# Nanobody mutations against primosomal replication protein N

The target is primosomal replication protein N from Alcanivoracaceae: MSTQQNCCVLTGQIAEIEPVRYTPAGVPRLRVWLEHRSRQEEAGTPREVHARLAVILAGTLTDSASGLNVGDQVRVEGFISRAGLKGDAKDRLQLHAQSLSRLD

The starting nanobody, numbered sequentially along its chain: QVQLQESGGGLVQAGGSLRLSCAASGSISSIDAMGWYRQAPGKEREFVAAITRDGETYYADSVKGRFTISRDNAKNTVYLQMNSLKPEDTAVYYCAVFENGSSFRLYWGQGTQVTVSS

Here is the predicted structure of the unmutated complex.
Amino acid sequence: MSTQQNCCVLTGQIAEIEPVRYTPAGVPRLRVWLEHRSRQEEAGTPREVHARLAVILAGTLTDSASGLNVGDQVRVEGFISRAGLKGDAKDRLQLHAQSLSRLD
Amino acid sequence: QVQLQESGGGLVQAGGSLRLSCAASGSISSIDAMGWYRQAPGKEREFVAAITRDGETYYADSVKGRFTISRDNAKNTVYLQMNSLKPEDTAVYYCAVFENGSSFRLYWGQGTQVTVSS
């Protein structure tokens, strides 16, 4: 199988921070909701874009998330994955963060 | 400000037991989870155990069956009962607290030394 690429960069405002959960292996995971607004060009035409997407922070990235507030503007780099294996979650996407930084 | 105070560490012979405590004090709005991590000399800090607000418990494979985590919500205190201790359990044990309300904060204790002699 050839190696496929999966890279996503998104900026937005933290709308919600869900309670911490753990994987069965004991890795902490934090799900935050990011609201994005921008103007984009699509087929030569300006377009207003609004997106709300779950962002998953795991492991040591939860340490780096210390101090994060609802309302903060952030930049997230990572990869897209489905939210779960069953039901509606297999059809929903989420952004798994590899880095997160706060914007002024 | 939140302060974490660990206690209960010390020197014990292999096969023995210790009970660690970590009390959280100060201005705490909401605790999502409390847990224990450890770091041996020259190694990276590793997960030991955690307990969530809802009482779910999680353990590293290396301690399952030997360690038991519990909490006293009235005292904002987490405990780690460590039985059947082995020399490889020797480390500094750190308490960690996840606070989540209008802000997300991770607090670390100063650590307590656990030494298991053969």

None of these binders has been made or tested, so every structure and binding effect is a prediction.

## Trial 1: Asp32→Glu

Q: The binder's Asp32, in CDR1, rests on the target's Pro19 and Val20 and hydrogen-bonds to the Val20 backbone. What does a longer acid do?

A: It is expected to hurt. Glu32 forms a salt bridge with target Arg29, but the pose shifts, the original contacts go, and binder Ser102 loses its backbone bond to target Val70. The new charge pair apparently cannot repay those losses.

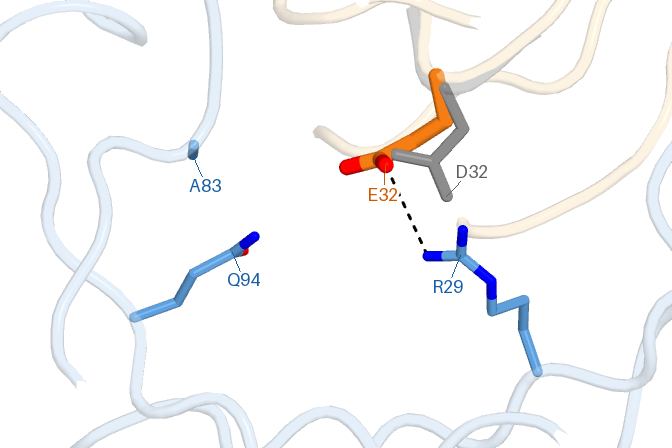
Asp32→Glu near target Arg29, Ala83 and Gln94, with the old binder laid onto the new pose (old side chain gray, new orange, target blue). In every panel, a dashed line is a polar contact in that particular model; the text follows the consensus of the predictions, so the two can differ.

## Trial 2: Ser103→Trp

Q: In CDR3, the binder's Ser103 lies against target Asn69. How does tryptophan fare there?

A: This mutation is expected to hurt badly. The binder has no reliable placement, so contacts cannot explain the result, though the ring may simply be too bulky.

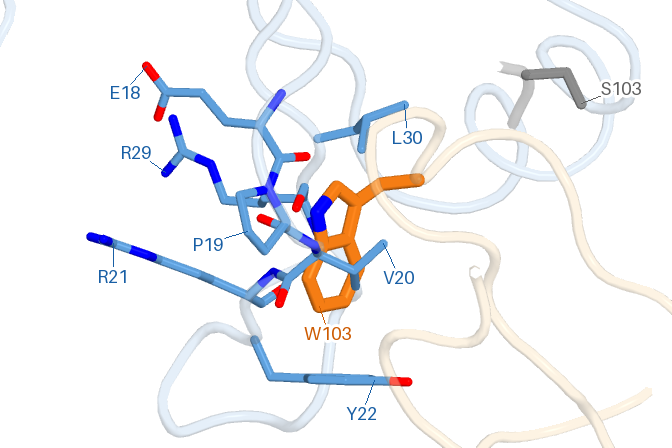
Ser103→Trp laid onto the earlier pose, with target Glu18 to Tyr22, Arg29 and Leu30.

## Trial 3: Tyr58→Ile

Q: The binder's Tyr58, in CDR2, leans on target Tyr22. What if isoleucine replaces it?

A: The swap is expected to help, and it becomes the incumbent, the best design so far. Ile58 keeps the contact, and binder Phe98 now reaches Tyr22 too. A compact hydrophobic side chain may let that ring settle better.

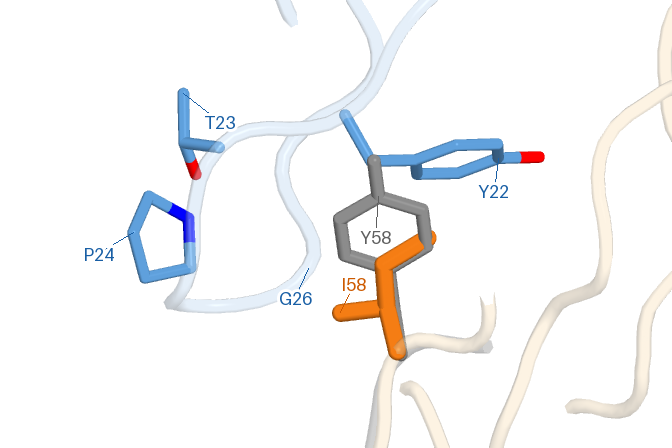
Tyr58→Ile beside target Tyr22, Thr23, Pro24 and Gly26.

## Trial 4: Asp32→Ser

Q: Binder Asp32 still touches target Pro19 and Val20, bonding to the latter's backbone. What about serine?

A: Serine is expected to help and is carried forward. It touches only Pro19. Binder Asn100 trades target Ile17 for Pro19, binder Arg105 bonds to target Asn69, and binder Thr52 leaves target Tyr22. Since glutamate fared worse, a small, neutral residue probably suits this site.

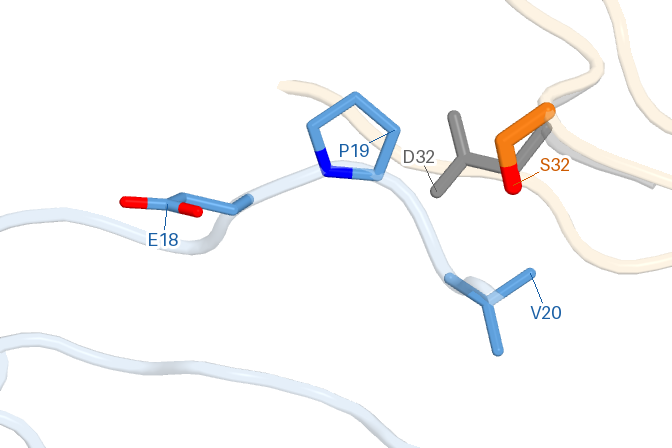
Asp32→Ser beside target Glu18, Pro19 and Val20.

## Trial 5: Ala33→Tyr

Q: The binder's Ala33, in CDR1, only grazes target Val20 and Tyr22. What follows from placing tyrosine here?

A: It is expected to hurt severely. Tyr33 meets target Val20, Arg21 and Tyr22, and both it and binder Asn100 bond to the Val20 backbone, while binder Ser32 loses target Pro19. These contacts do not explain so large a setback; crowding is one possibility.

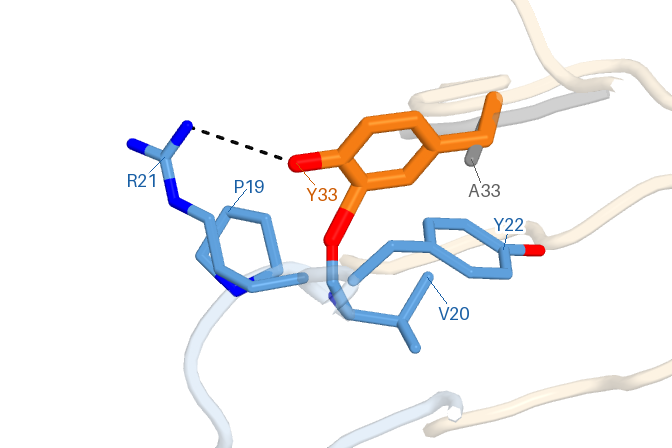
Ala33→Tyr against target Pro19, Val20, Arg21 and Tyr22.

## Trial 6: Ser102→Arg

Q: The binder's Ser102, in CDR3, pairs backbone to backbone with target Val70. Does arginine change anything?

A: Little difference is expected, and the incumbent stays. Arg102 keeps the hydrogen bond and also lies against Val70. The main chain seems to do the work here.

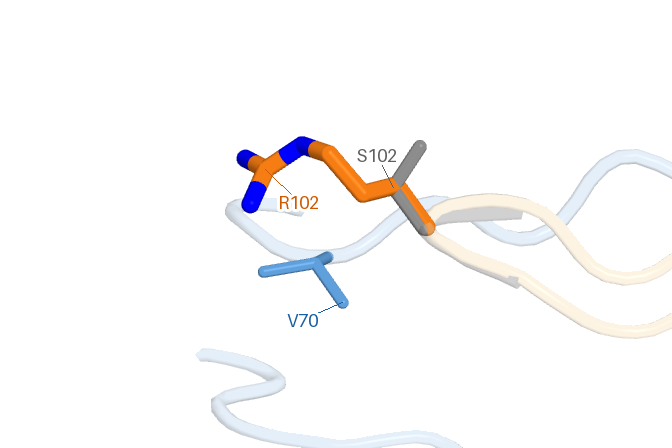
Ser102→Arg next to target Val70.

## Trial 7: Ser103→Glu

Q: What happens when binder Ser103, touching target Asn69, becomes glutamate?

A: The mutation is expected to hurt greatly, and no convincing pose emerges. Charge could contribute, but size is the simpler inference, since uncharged tryptophan also fared poorly.

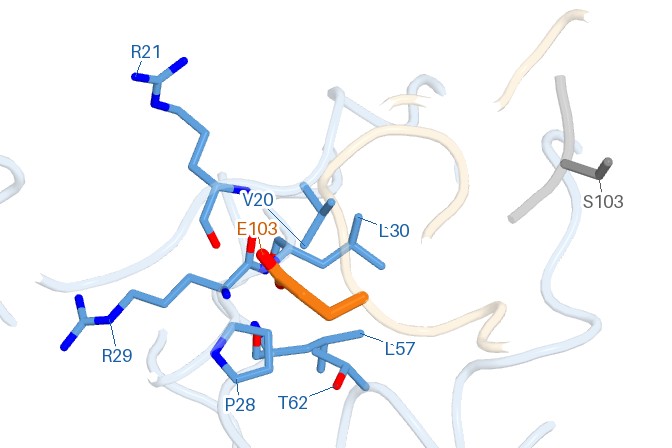
Ser103→Glu laid onto the earlier pose, with target residues including Val20, Arg21, Arg29 and Leu30.

## Trial 8: Leu106→Ile

Q: The binder's Leu106, in CDR3, sits on target Asp63, and its backbone bonds to target Ser66. How does its isomer compare?

A: Isoleucine is expected to hurt. The bond survives, but the side chain moves from Asp63 to Ser66, and binder Phe104 loses target Thr62. Branching nearer the backbone probably fits this short target helix less well.

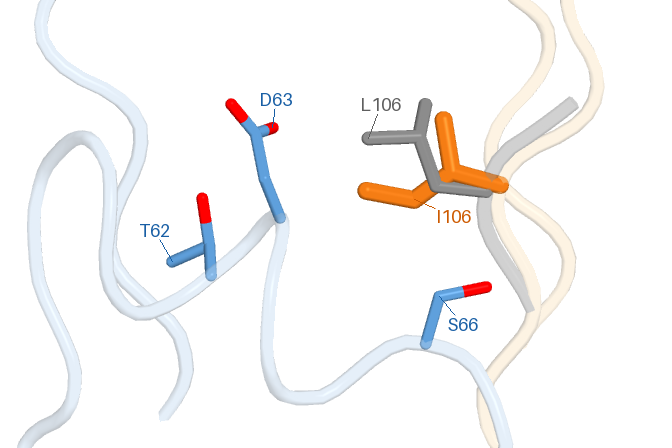
Leu106→Ile near target Thr62, Asp63 and Ser66.

## Trial 9: Phe98→Trp

Q: Binder Phe98, in CDR3, contacts target Val20, Tyr22 and Pro28. What does a larger ring do?

A: It is expected to hurt. Trp98 keeps Val20 and Pro28, reaches target Thr62 and hydrogen-bonds to Tyr22, while binder Ser103 leaves target Asn69. The extra bulk may nudge the loop out of position.

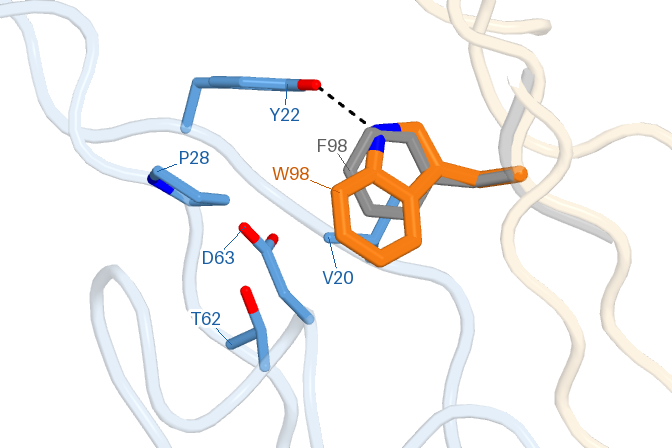
Phe98→Trp among target Val20, Tyr22, Pro28, Thr62 and Asp63.

## Trial 10: Asn100→Thr

Q: The binder's Asn100, in CDR3, bonds to the backbone of target Glu18 and touches Pro19. How does threonine do?

A: Threonine is expected to help, giving a new incumbent. It gives up the bond but packs against target Ile17 and Pro19. Binder Ser32 gains a bond to the target's Val20 backbone, and binder Thr52 returns to target Tyr22. Threonine's methyl group likely suits these nonpolar neighbours.

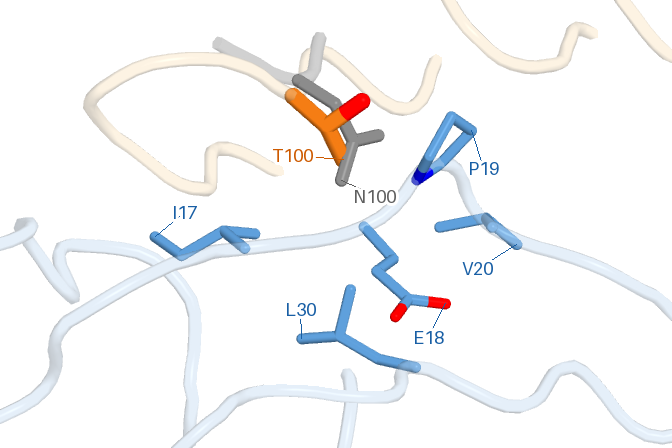
Asn100→Thr beside target Ile17 to Val20 and Leu30.

## Trial 11: Ser103→Gly

Q: Binder Ser103 still rests on target Asn69. What if its side chain is removed?

A: Binding is expected to stay much the same, so serine remains. Gly103 merely brushes target Ile17, Leu68 and Asn69. Taken with tryptophan and glutamate, this suggests that smallness matters more than the Asn69 contact.

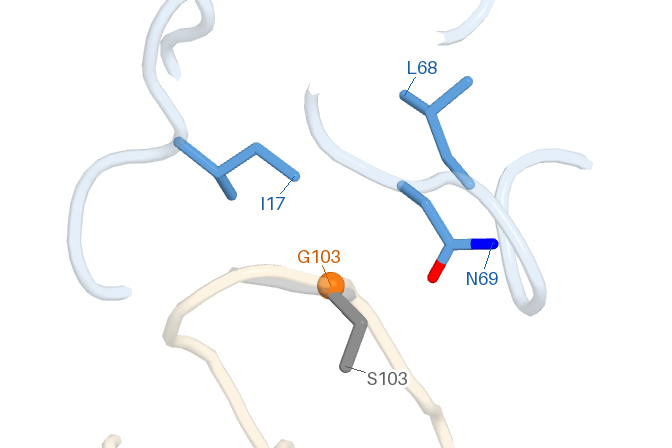
Ser103→Gly near target Ile17, Leu68 and Asn69.

## Trial 12: Ser102→Val

Q: Binder Ser102 shares a backbone hydrogen bond with target Val70. What is the effect of valine?

A: No real change is expected, and the incumbent stands. The bond persists, although binder Ser103 slips off target Asn69. As with arginine, the side chain appears to matter little.

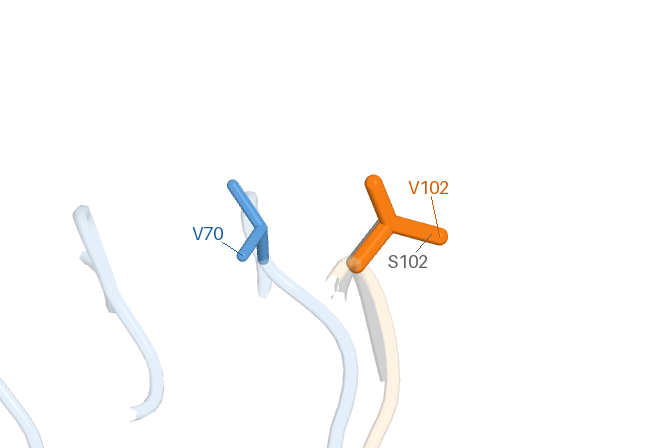
Ser102→Val next to target Val70.

## Trial 13: Ala50→Trp

Q: The binder's Ala50, in CDR2, touches target Tyr22. How does an aromatic partner work out?

A: Tryptophan is expected to hurt heavily, leaving no trustworthy pose. It plausibly fills the space that Tyr22 needs.

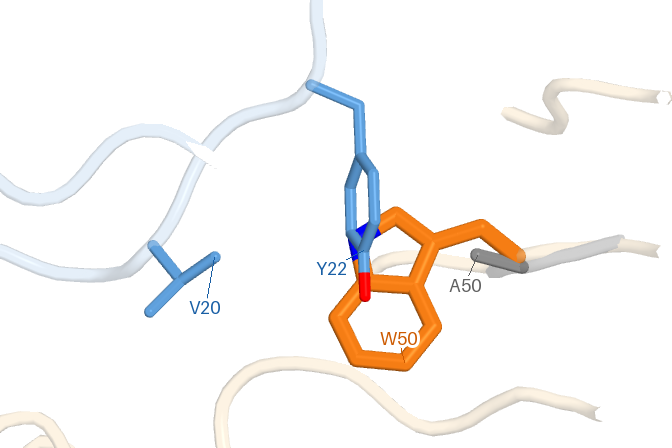
Ala50→Trp laid onto the earlier pose, with target Val20 and Tyr22.

## Trial 14: Phe104→Ser

Q: Binder Phe104, in CDR3, nestles among target Ile17, Leu30, Thr62, Ala65 and Ser66, pairing its backbone with Gly67 and Leu68. What does serine do?

A: It is expected to hurt. The backbone bonds hold, but only the Ile17 packing remains. Binder Phe98 gains target Thr62, while binder Thr100 loses target Pro19. Serine probably leaves a largely hydrophobic pocket unfilled.

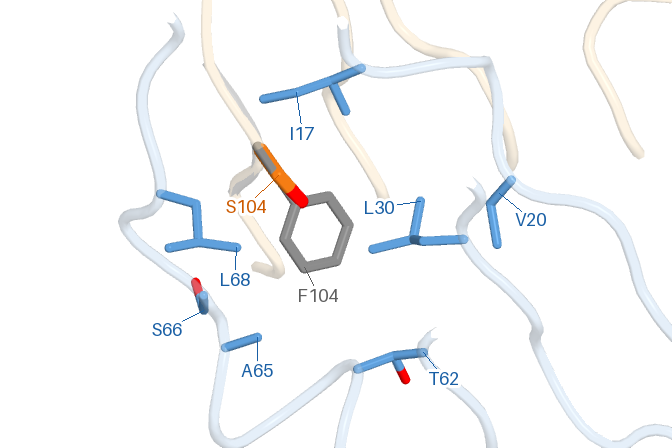
Phe104→Ser among target residues including Ile17, Leu30, Thr62, Ala65 and Ser66.

## Trial 15: Phe104→Leu

Q: What about leucine for binder Phe104, whose ring occupies that same pocket by target Ile17 and Leu30?

A: This mutation is expected to help and joins the incumbent. Leu104 keeps the backbone bonds and contacts target Ile17, Leu30, Ala65 and Leu68. Binder Phe98 reaches target Thr62 and framework Trp108 bonds to target Asp63, though binder Ser103 leaves target Asn69. Leucine seems to fill the pocket while letting its neighbours approach.

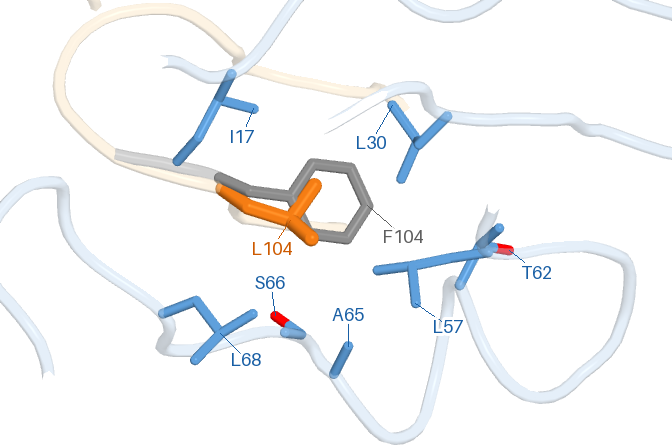
Phe104→Leu among target residues including Ile17, Leu30, Ala65 and Leu68.

## Trial 16: Leu106→Glu

Q: Binder Leu106 lies on target Asp63, with a backbone bond to Ser66. How does glutamate fare?

A: It is expected to hurt sharply, and the binder's placement becomes uncertain. Repulsion from Asp63 is a likely cause, and the isoleucine result suggests that shape matters too.

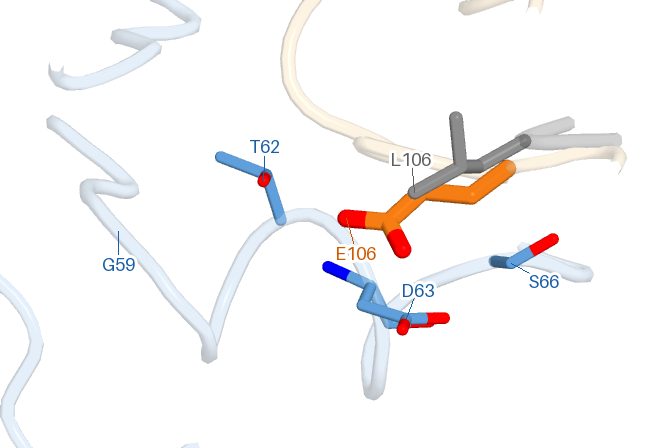
Leu106→Glu laid onto the earlier pose, with target Gly59, Thr62, Asp63 and Ser66.

## Trial 17: Phe98→His

Q: Binder Phe98 now spans target Val20, Pro28 and Thr62. What does histidine do there?

A: Histidine is expected to hurt. It retains only Val20, and is probably too small and polar for this patch. With tryptophan also worse, phenylalanine looks the best match of those tried.

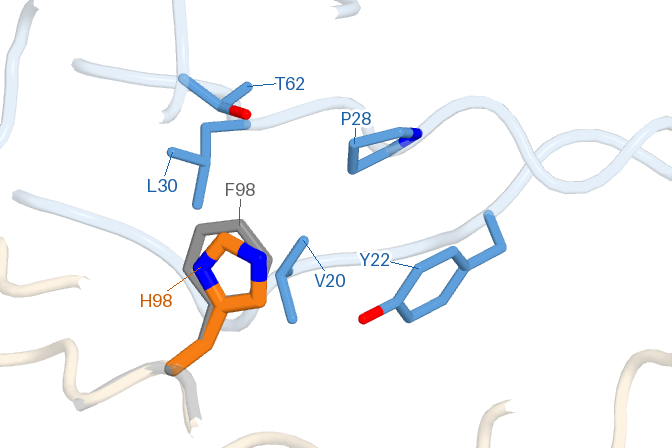
Phe98→His near target Val20, Tyr22, Pro28, Leu30 and Thr62.

## The final design

The best design carries Asp32→Ser, Tyr58→Ile, Asn100→Thr and Phe104→Leu. It is predicted to bind far better than the starting nanobody, with a confidently modelled interface.

Its sequence: QVQLQESGGGLVQAGGSLRLSCAASGSISSISAMGWYRQAPGKEREFVAAITRDGETIYADSVKGRFTISRDNAKNTVYLQMNSLKPEDTAVYYCAVFETGSSLRLYWGQGTQVTVSS

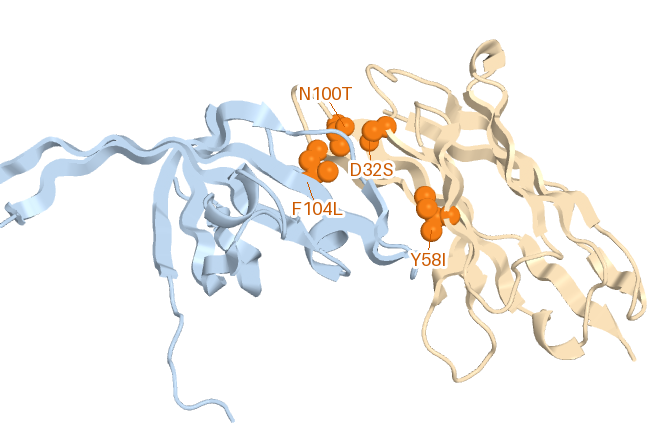
The final complex, with the target pale blue, the binder pale orange and the changed side chains as orange spheres.

## What this target wants

The predictions favor a close fit around target Tyr22, provided by binder Ala33, Phe47, Ala50, Thr52 and Ile58. Beside it, they favor phenylalanine at binder position 98 against target Val20 and Pro28, and small neutral residues, Ser32 and Thr100, along target Ile17 to Val20.

CDR3 carries the rest. Leucine is preferred at 104, in the pocket by target Ile17 and Leu30, and at 106, against target Asp63. Binder positions 102, 104 and 106 bond through their backbones to the target's Ser66 to Val70 loop, supported by hydrogen bonds from binder Arg105 to that loop and Trp108 to Asp63. Position 102 tolerates varied side chains, whereas 103 should stay small.

The predictions argue against large aromatics at binder positions 33, 50 and 103, glutamate at 32, 103 and 106, and polar replacements at 98 and 104. An added salt bridge or hydrogen bond is not enough to make a mutation favorable; the size and shape of the side chain are better guides.